The site on this DUF4180 domain-containing protein posed a mixed chemical problem. Its largely helical surface placed leucine, isoleucine and phenylalanine side chains beside acids and lysines, so a binder had to cover nonpolar groups while accommodating charges of both signs.

Target sequence: MEFEKIDCNNKTVAIVSSDNKVITDVDSALDLLMSANYEAGTKHIVVDKKLITEDFFILSSGLAGEVLQKYINYGGKIAIYGDFSHYTSKPLKDFIFESNKGKDVFFVATKEEAVQKLTEII

The starting design, an 81-residue minibinder: SPELSEEELAIANRGAQIAILYMAILAGLEGVLSEEVQEEVIEAAEEHLGPIQDRLEELLRREDNQQVRFALREVNDALAQ

In silico complex, binder last:
Amino acid sequence: MEFEKIDCNNKTVAIVSSDNKVITDVDSALDLLMSANYEAGTKHIVVDKKLITEDFFILSSGLAGEVLQKYINYGGKIAIYGDFSHYTSKPLKDFIFESNKGKDVFFVATKEEAVQKLTEII
Amino acid sequence: SPELSEEELAIANRGAQIAILYMAILAGLEGVLSEEVQEEVIEAAEEHLGPIQDRLEELLRREDNQQVRFALREVNDALAQ
Repeated sequence: MEFEKIDCNNKTVAIVSSDNKVITDVDSALDLLMSANYEAGTKHIVVDKKLITEDFFILSSGLAGEVLQKYINYGGKIAIYGDFSHYTSKPLKDFIFESNKGKDVFFVATKEEAVQKLTEII
Repeated sequence: SPELSEEELAIANRGAQIAILYMAILAGLEGVLSEEVQEEVIEAAEEHLGPIQDRLEELLRREDNQQVRFALREVNDALAQ
């Protein structure tokens, strides 16, 4: 697991790269947050959707809610990029919609958009 | 920095889970459940989700939080059955 540090608008984000999934449960999601903080100096994470277990996107699993609860409590932010157009689940569409209106979690199409969401001047 | 406690966010997460469960039961068992049993499931949902809805509305008035907004949306949709 490696981090690319990006500085923009006086904000720093960490883009994670890995051969393996980096979010598979709440503990691994917290390990990702702590690793980004120690290695890249930021709790603001950009991650490819492919590095996240599909259970995250099945909201009845509870994983997405627990991960985001912990990230918010520890001052983390996360932008997930990839293709979300094939999901038909109402709870997931609602979750993405409400998250994208917020400031802590984003679901966007590209890595560049993910970086922009976390580095926007508010 | 979070304005709601970890316990208060957990209420939102549990409320969303319960709402998703009731909606999945009603949708997944449509045509299998008698009309009487469906009404009983809806009444149980209202009994569980009513107090949760009230609590989520209180939390949202205190802080505009995306987890609370999501949970309240799911709870409201379940109660509208």

Every structure and binding outcome described here was computed, and none was measured.

Binder helix 3 made most of the starting contacts, through Q66, Q67, R69, F70, R73, E74 and D77, and helix 1 supplied the rest. Each step edited the baseline, meaning the best design up to that point, and was compared with it.

## Step 1: Position 67

With Q67→F in helix 3, the design was predicted to bind worse, and the edit was dropped. The glutamine had hydrogen-bonded to the backbone of target G65 and rested against L68, Q69 and I72. Phenylalanine kept that packing and reached target F95, but both its own position and binder N13 lost their bonds to G65. Those losses may have outweighed the added contact in this setting.

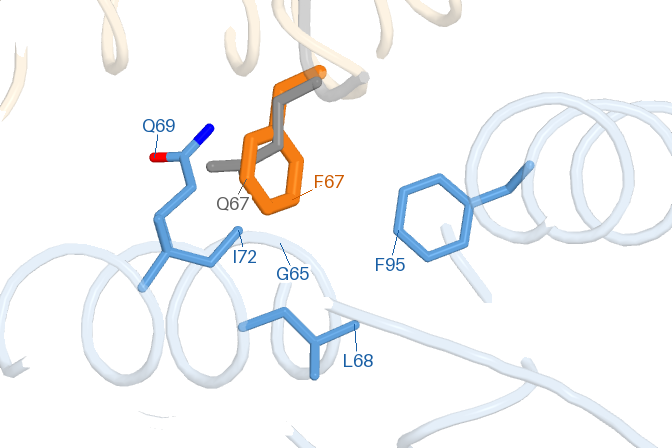
Q67→F, with the old side chain gray, the new one orange, and target G65, L68, Q69, I72 and F95 blue. Only one of the repeated predictions is pictured each time, with dashes for its possible hydrogen bonds; a bond that most other predictions lack is treated as absent in the text.

## Step 2: Position 73

R73→M, in helix 3, made the design far less likely to bind, by the model. Arginine had lain against target D94 and F97 and formed a salt bridge with E98. The variant could not be placed reliably, possibly because neutral methionine could not replace that charge pair. R73 stayed.

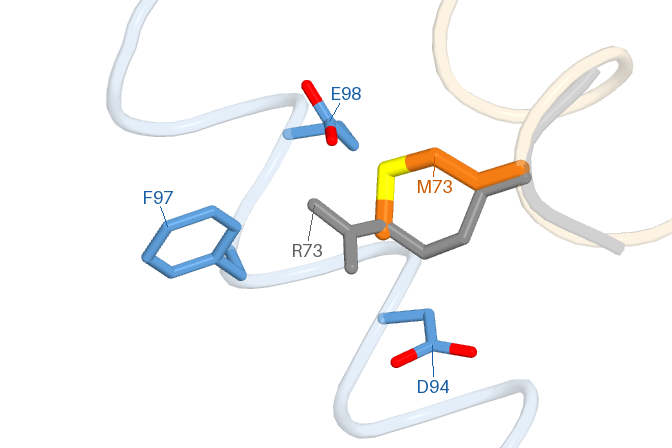
R73→M, laid onto the baseline pose beside target D94, F97 and E98.

## Step 3: Position 66

The helix 3 edit Q66→L was predicted to bind better and entered the baseline. Glutamine had touched only target S99, whereas leucine also reached F95, E98 and V105, probably burying more nonpolar surface. Binder Q67 gained a hydrogen bond to target Q69, and binder R73 settled against target E98. The improvement came even though binder E6 lost target K70 and N73, and binder N13 lost its bond to target G65.

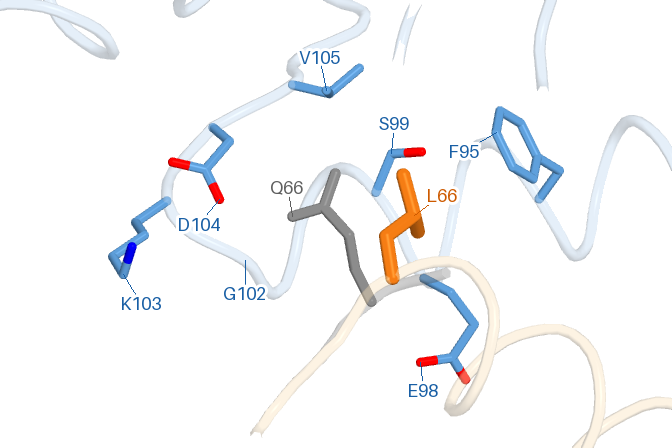
Q66→L near target F95, E98, S99 and V105.

## Step 4: Position 66

L66→F left predicted binding about the same, so leucine remained. The ring kept target F95 and S99 but exchanged E98 and V105 for L68 and I72. Apparently one patch of packing was worth about as much as the other.

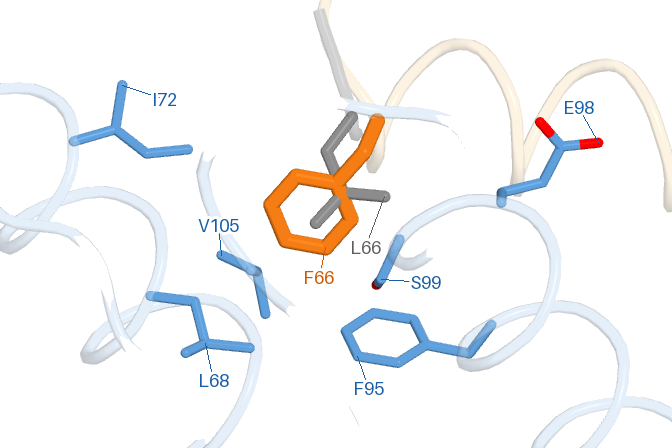
L66→F among target L68, I72, F95, E98, S99 and V105.

## Step 5: Positions 9 and 74

L9→Q + E74→D, in helices 1 and 3, was predicted to bind far worse, and neither edit was kept. Binder L9 had leaned on target Q69, while binder E74 had paired with target K90 and lain against the like-charged D94. No dependable pose emerged. The shorter acid may have fallen short of the lysine, but its effect could not be separated from the loss of leucine.

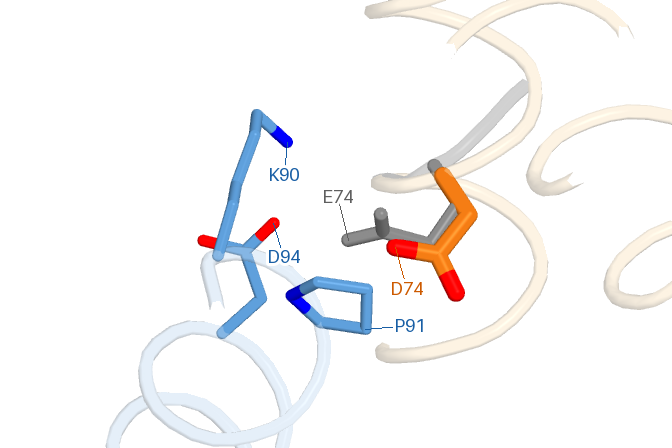
E74→D, superimposed on the baseline pose with target K90, P91 and D94.

## Step 6: Position 74

By the model, E74→Y was far less likely to bind, and the baseline stood. Tyrosine removed the charge that had paired with target K90 and introduced a bulky ring. Either could have mattered, but the predicted complex was too uncertain to tell.

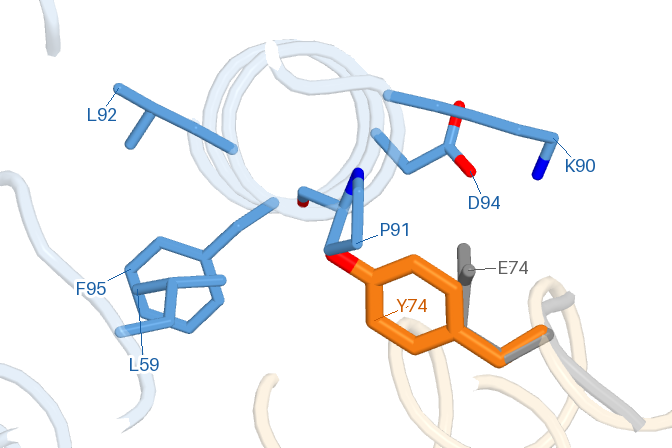
E74→Y, laid onto the baseline pose near target L59, K90, P91 and D94.

## Step 7: Positions 29 and 74

The pair L29→E + E74→Q was predicted to bind worse and was set aside. Binder position 29, in a loop, made no consistent target contact with either side chain. Binder Q74 touched target P91 and hydrogen-bonded to D94, but the salt bridge to K90 was gone. That loss was a plausible cause, although this step alone could not apportion the effect.

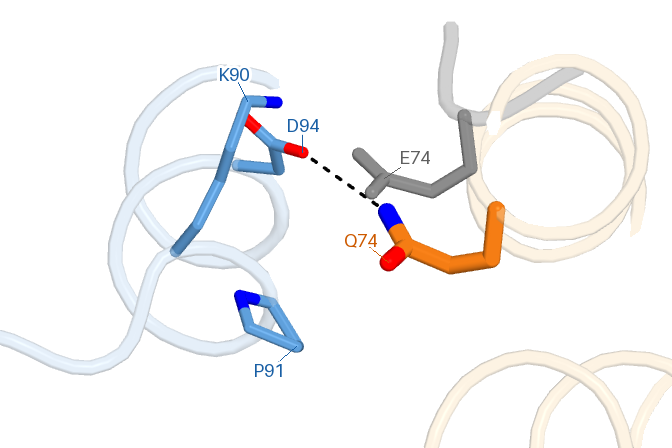
E74→Q beside target K90, P91 and D94.

## Step 8: Positions 20 and 69

I20→R + R69→K gave a design predicted to bind far worse, and both edits were discarded. I20, in binder helix 1, had rested on target P91. R69, in helix 3, had held target E98 through packing, a salt bridge and a bond to its backbone. The variant had no reliable placement. A charge against proline or the loss of arginine's branched hydrogen-bonding group could each have been responsible.

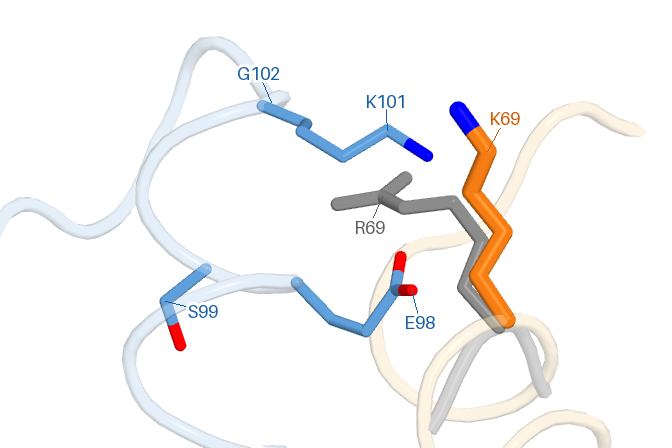
R69→K, overlaid on the baseline pose with target E98, S99, K101 and G102.

## Step 9: Positions 13 and 29

With N13→Q + L29→E, the design was more likely to bind, by the model, and both edits were carried forward. Neither the helix 1 residue nor the loop residue touched the target consistently, before or after. The contacts did not explain the gain, and neither edit could be credited alone.

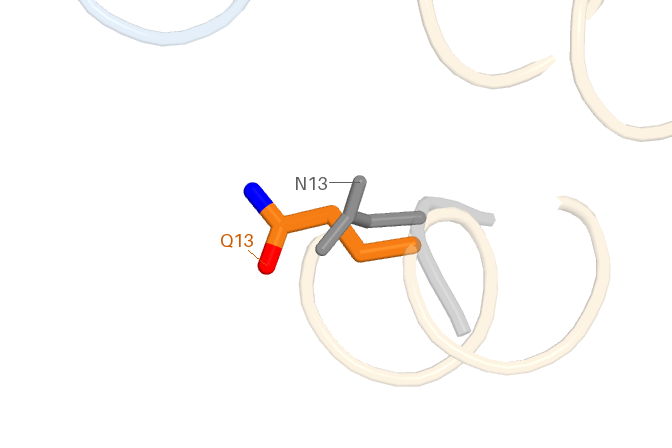
N13→Q, with no target residue near enough to be drawn.

## Step 10: Position 74

On its own, E74→Q was predicted to bind worse, so glutamate stayed. Glutamine again exchanged the salt bridge with target K90 for a hydrogen bond to target D94. Since the two side chains are similar in size, this suggested that attraction to the lysine was worth more than relief from the neighbouring acid.

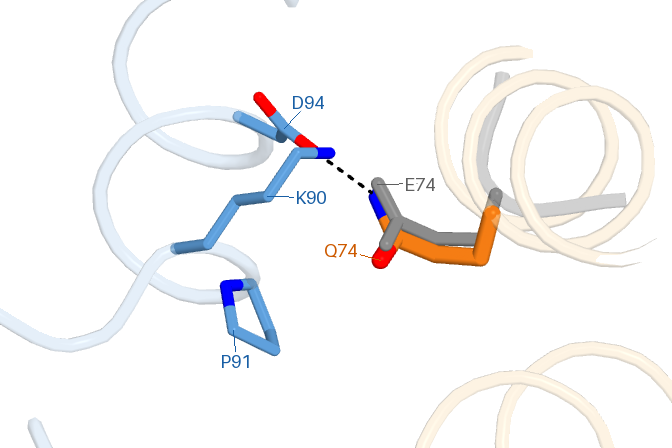
E74→Q with target K90, P91 and D94.

## Step 11: Position 70

F70→Y, in helix 3, left the design less likely to bind, by the model, and was not adopted. Tyrosine preserved the ring's contacts with target L59, P91, D94 and F95 and added a hydrogen bond to the P91 backbone. Stripping water from the hydroxyl may have cost more than that bond returned. Binder R69 also came near the like-charged target K101.

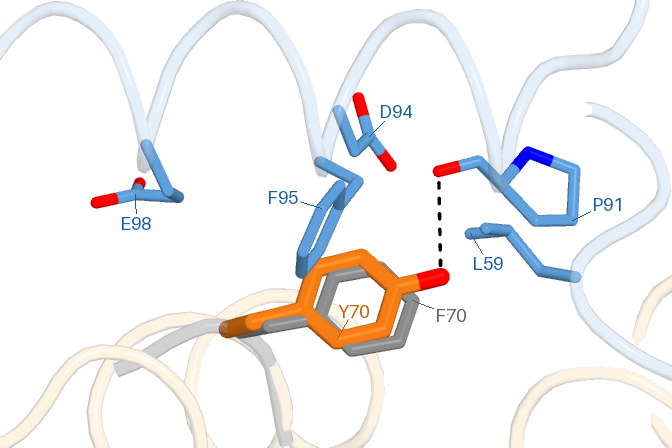
F70→Y among target L59, P91, D94, F95 and E98.

## Step 12: Position 70

The F70→I variant was predicted to bind far worse, and phenylalanine was retained. No trustworthy pose was found. Isoleucine is also nonpolar, but its short, branched side chain probably could not span target L59, P91, D94 and F95 as the flat ring had.

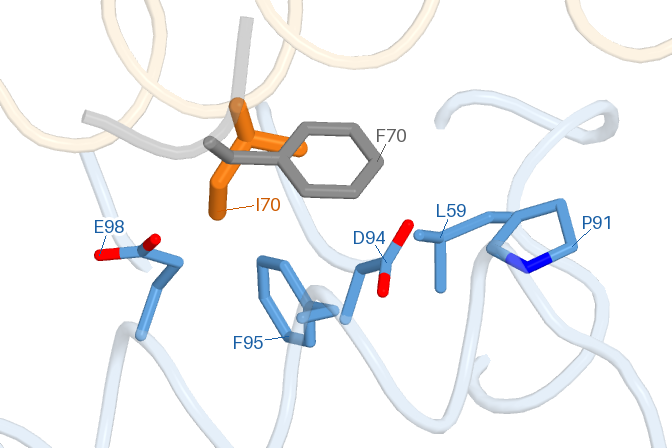
F70→I with target L59, P91, D94, F95 and E98.

## Step 13: Position 74

E74→H made binding far less likely, by the model, leaving the baseline unchanged. The binder's placement became uncertain. Histidine, a mostly neutral ring, was presumably a poor substitute for a flexible acid reaching toward target K90, much as tyrosine had been.

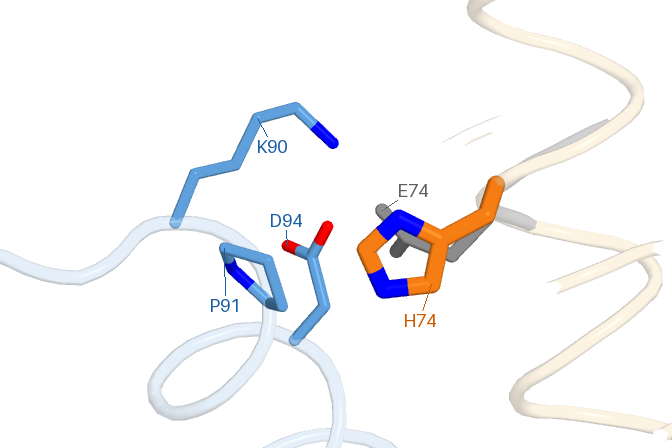
E74→H, laid onto the baseline pose beside target K90, P91 and D94.

## Step 14: Position 73

With R73→L, the design was predicted to bind worse, and arginine was kept. Leucine still touched target D94 but lost F97 and E98, including the salt bridge. New contacts elsewhere, such as binder Q17 with the backbone of target S60, did not compensate. As with methionine, nonpolar bulk seemed unable to replace arginine's reach and charge.

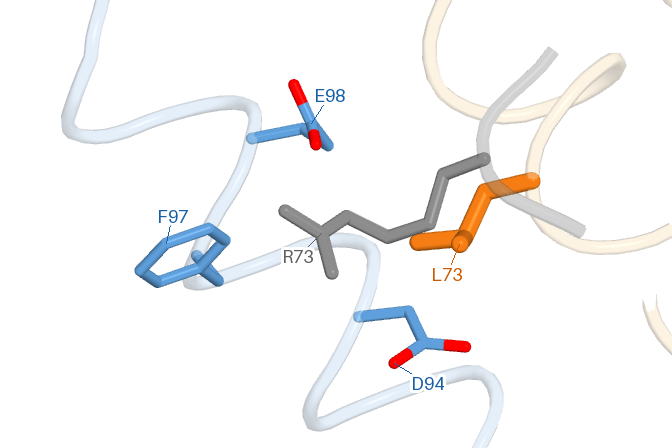
R73→L near target D94, F97 and E98.

## Step 15: Position 26

L26→E, in helix 1, was predicted to bind about as well as the baseline and was not carried forward. Neither side chain made lasting contact with the target, which fitted the indifference to an added charge.

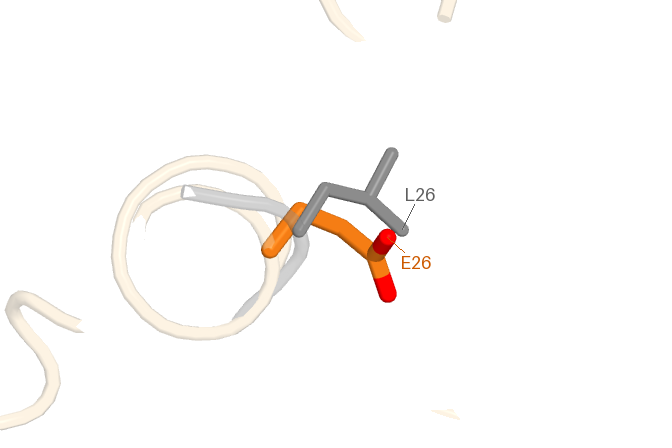
L26→E, with no target residue close enough to show.

## Step 16: Position 67

Q67→F was predicted to bind better and joined the baseline. By now the glutamine held only its bond to the backbone of target G65. The ring lay against target G65, L68, Q69, I72 and F95, and binder Q13 gained a hydrogen bond to target Q69.

The same edit had fared worse in step 1, before the binder acquired L66, Q13 and E29. Perhaps Q67 now had less to lose, or Q13 supplied a compensating polar contact, but no variant isolated the cause of the reversal.

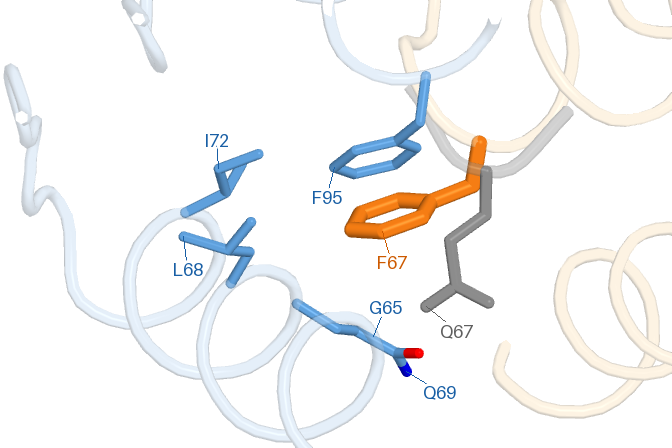
Q67→F among target G65, L68, Q69, I72 and F95.

## The final design and what the predictions favored

The best design carried N13→Q + L29→E + Q66→L + Q67→F and was predicted to bind far better than the start, with a confidently modelled interface.

Final sequence: SPELSEEELAIAQRGAQIAILYMAILAGEEGVLSEEVQEEVIEAAEEHLGPIQDRLEELLRREDNLFVRFALREVNDALAQ

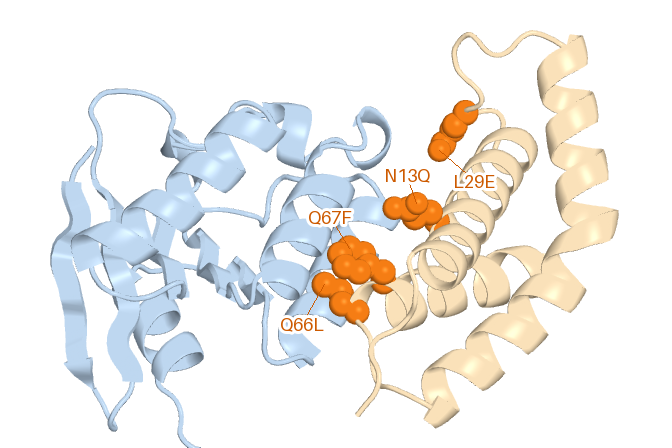
The final complex, with the target pale blue, the binder pale orange and the side chains changed from the start as orange spheres.

The predictions favored an interface carried by binder helix 3, with a nonpolar cluster around target F95. Position 66 suited leucine or phenylalanine about equally. Position 70 called for phenylalanine, with tyrosine predicted to bind worse and isoleucine far worse. Phenylalanine at 67 was favored only in the later background, so it was best regarded as part of that set of edits. Helix 1 added support, with binder L9 and Q13 at target Q69 and binder I20 at target P91.

Beside the cluster, the predictions favored long, charged side chains: arginine at 73 for target E98, and glutamate at 74 for target K90. Binder R69 and D77 also paired with E98 and K90 respectively, though neither was tested alone. The changes to avoid, by the model, were nonpolar replacements at 73, an amide or a ring at 74, and the pairs L9→Q + E74→D and I20→R + R69→K.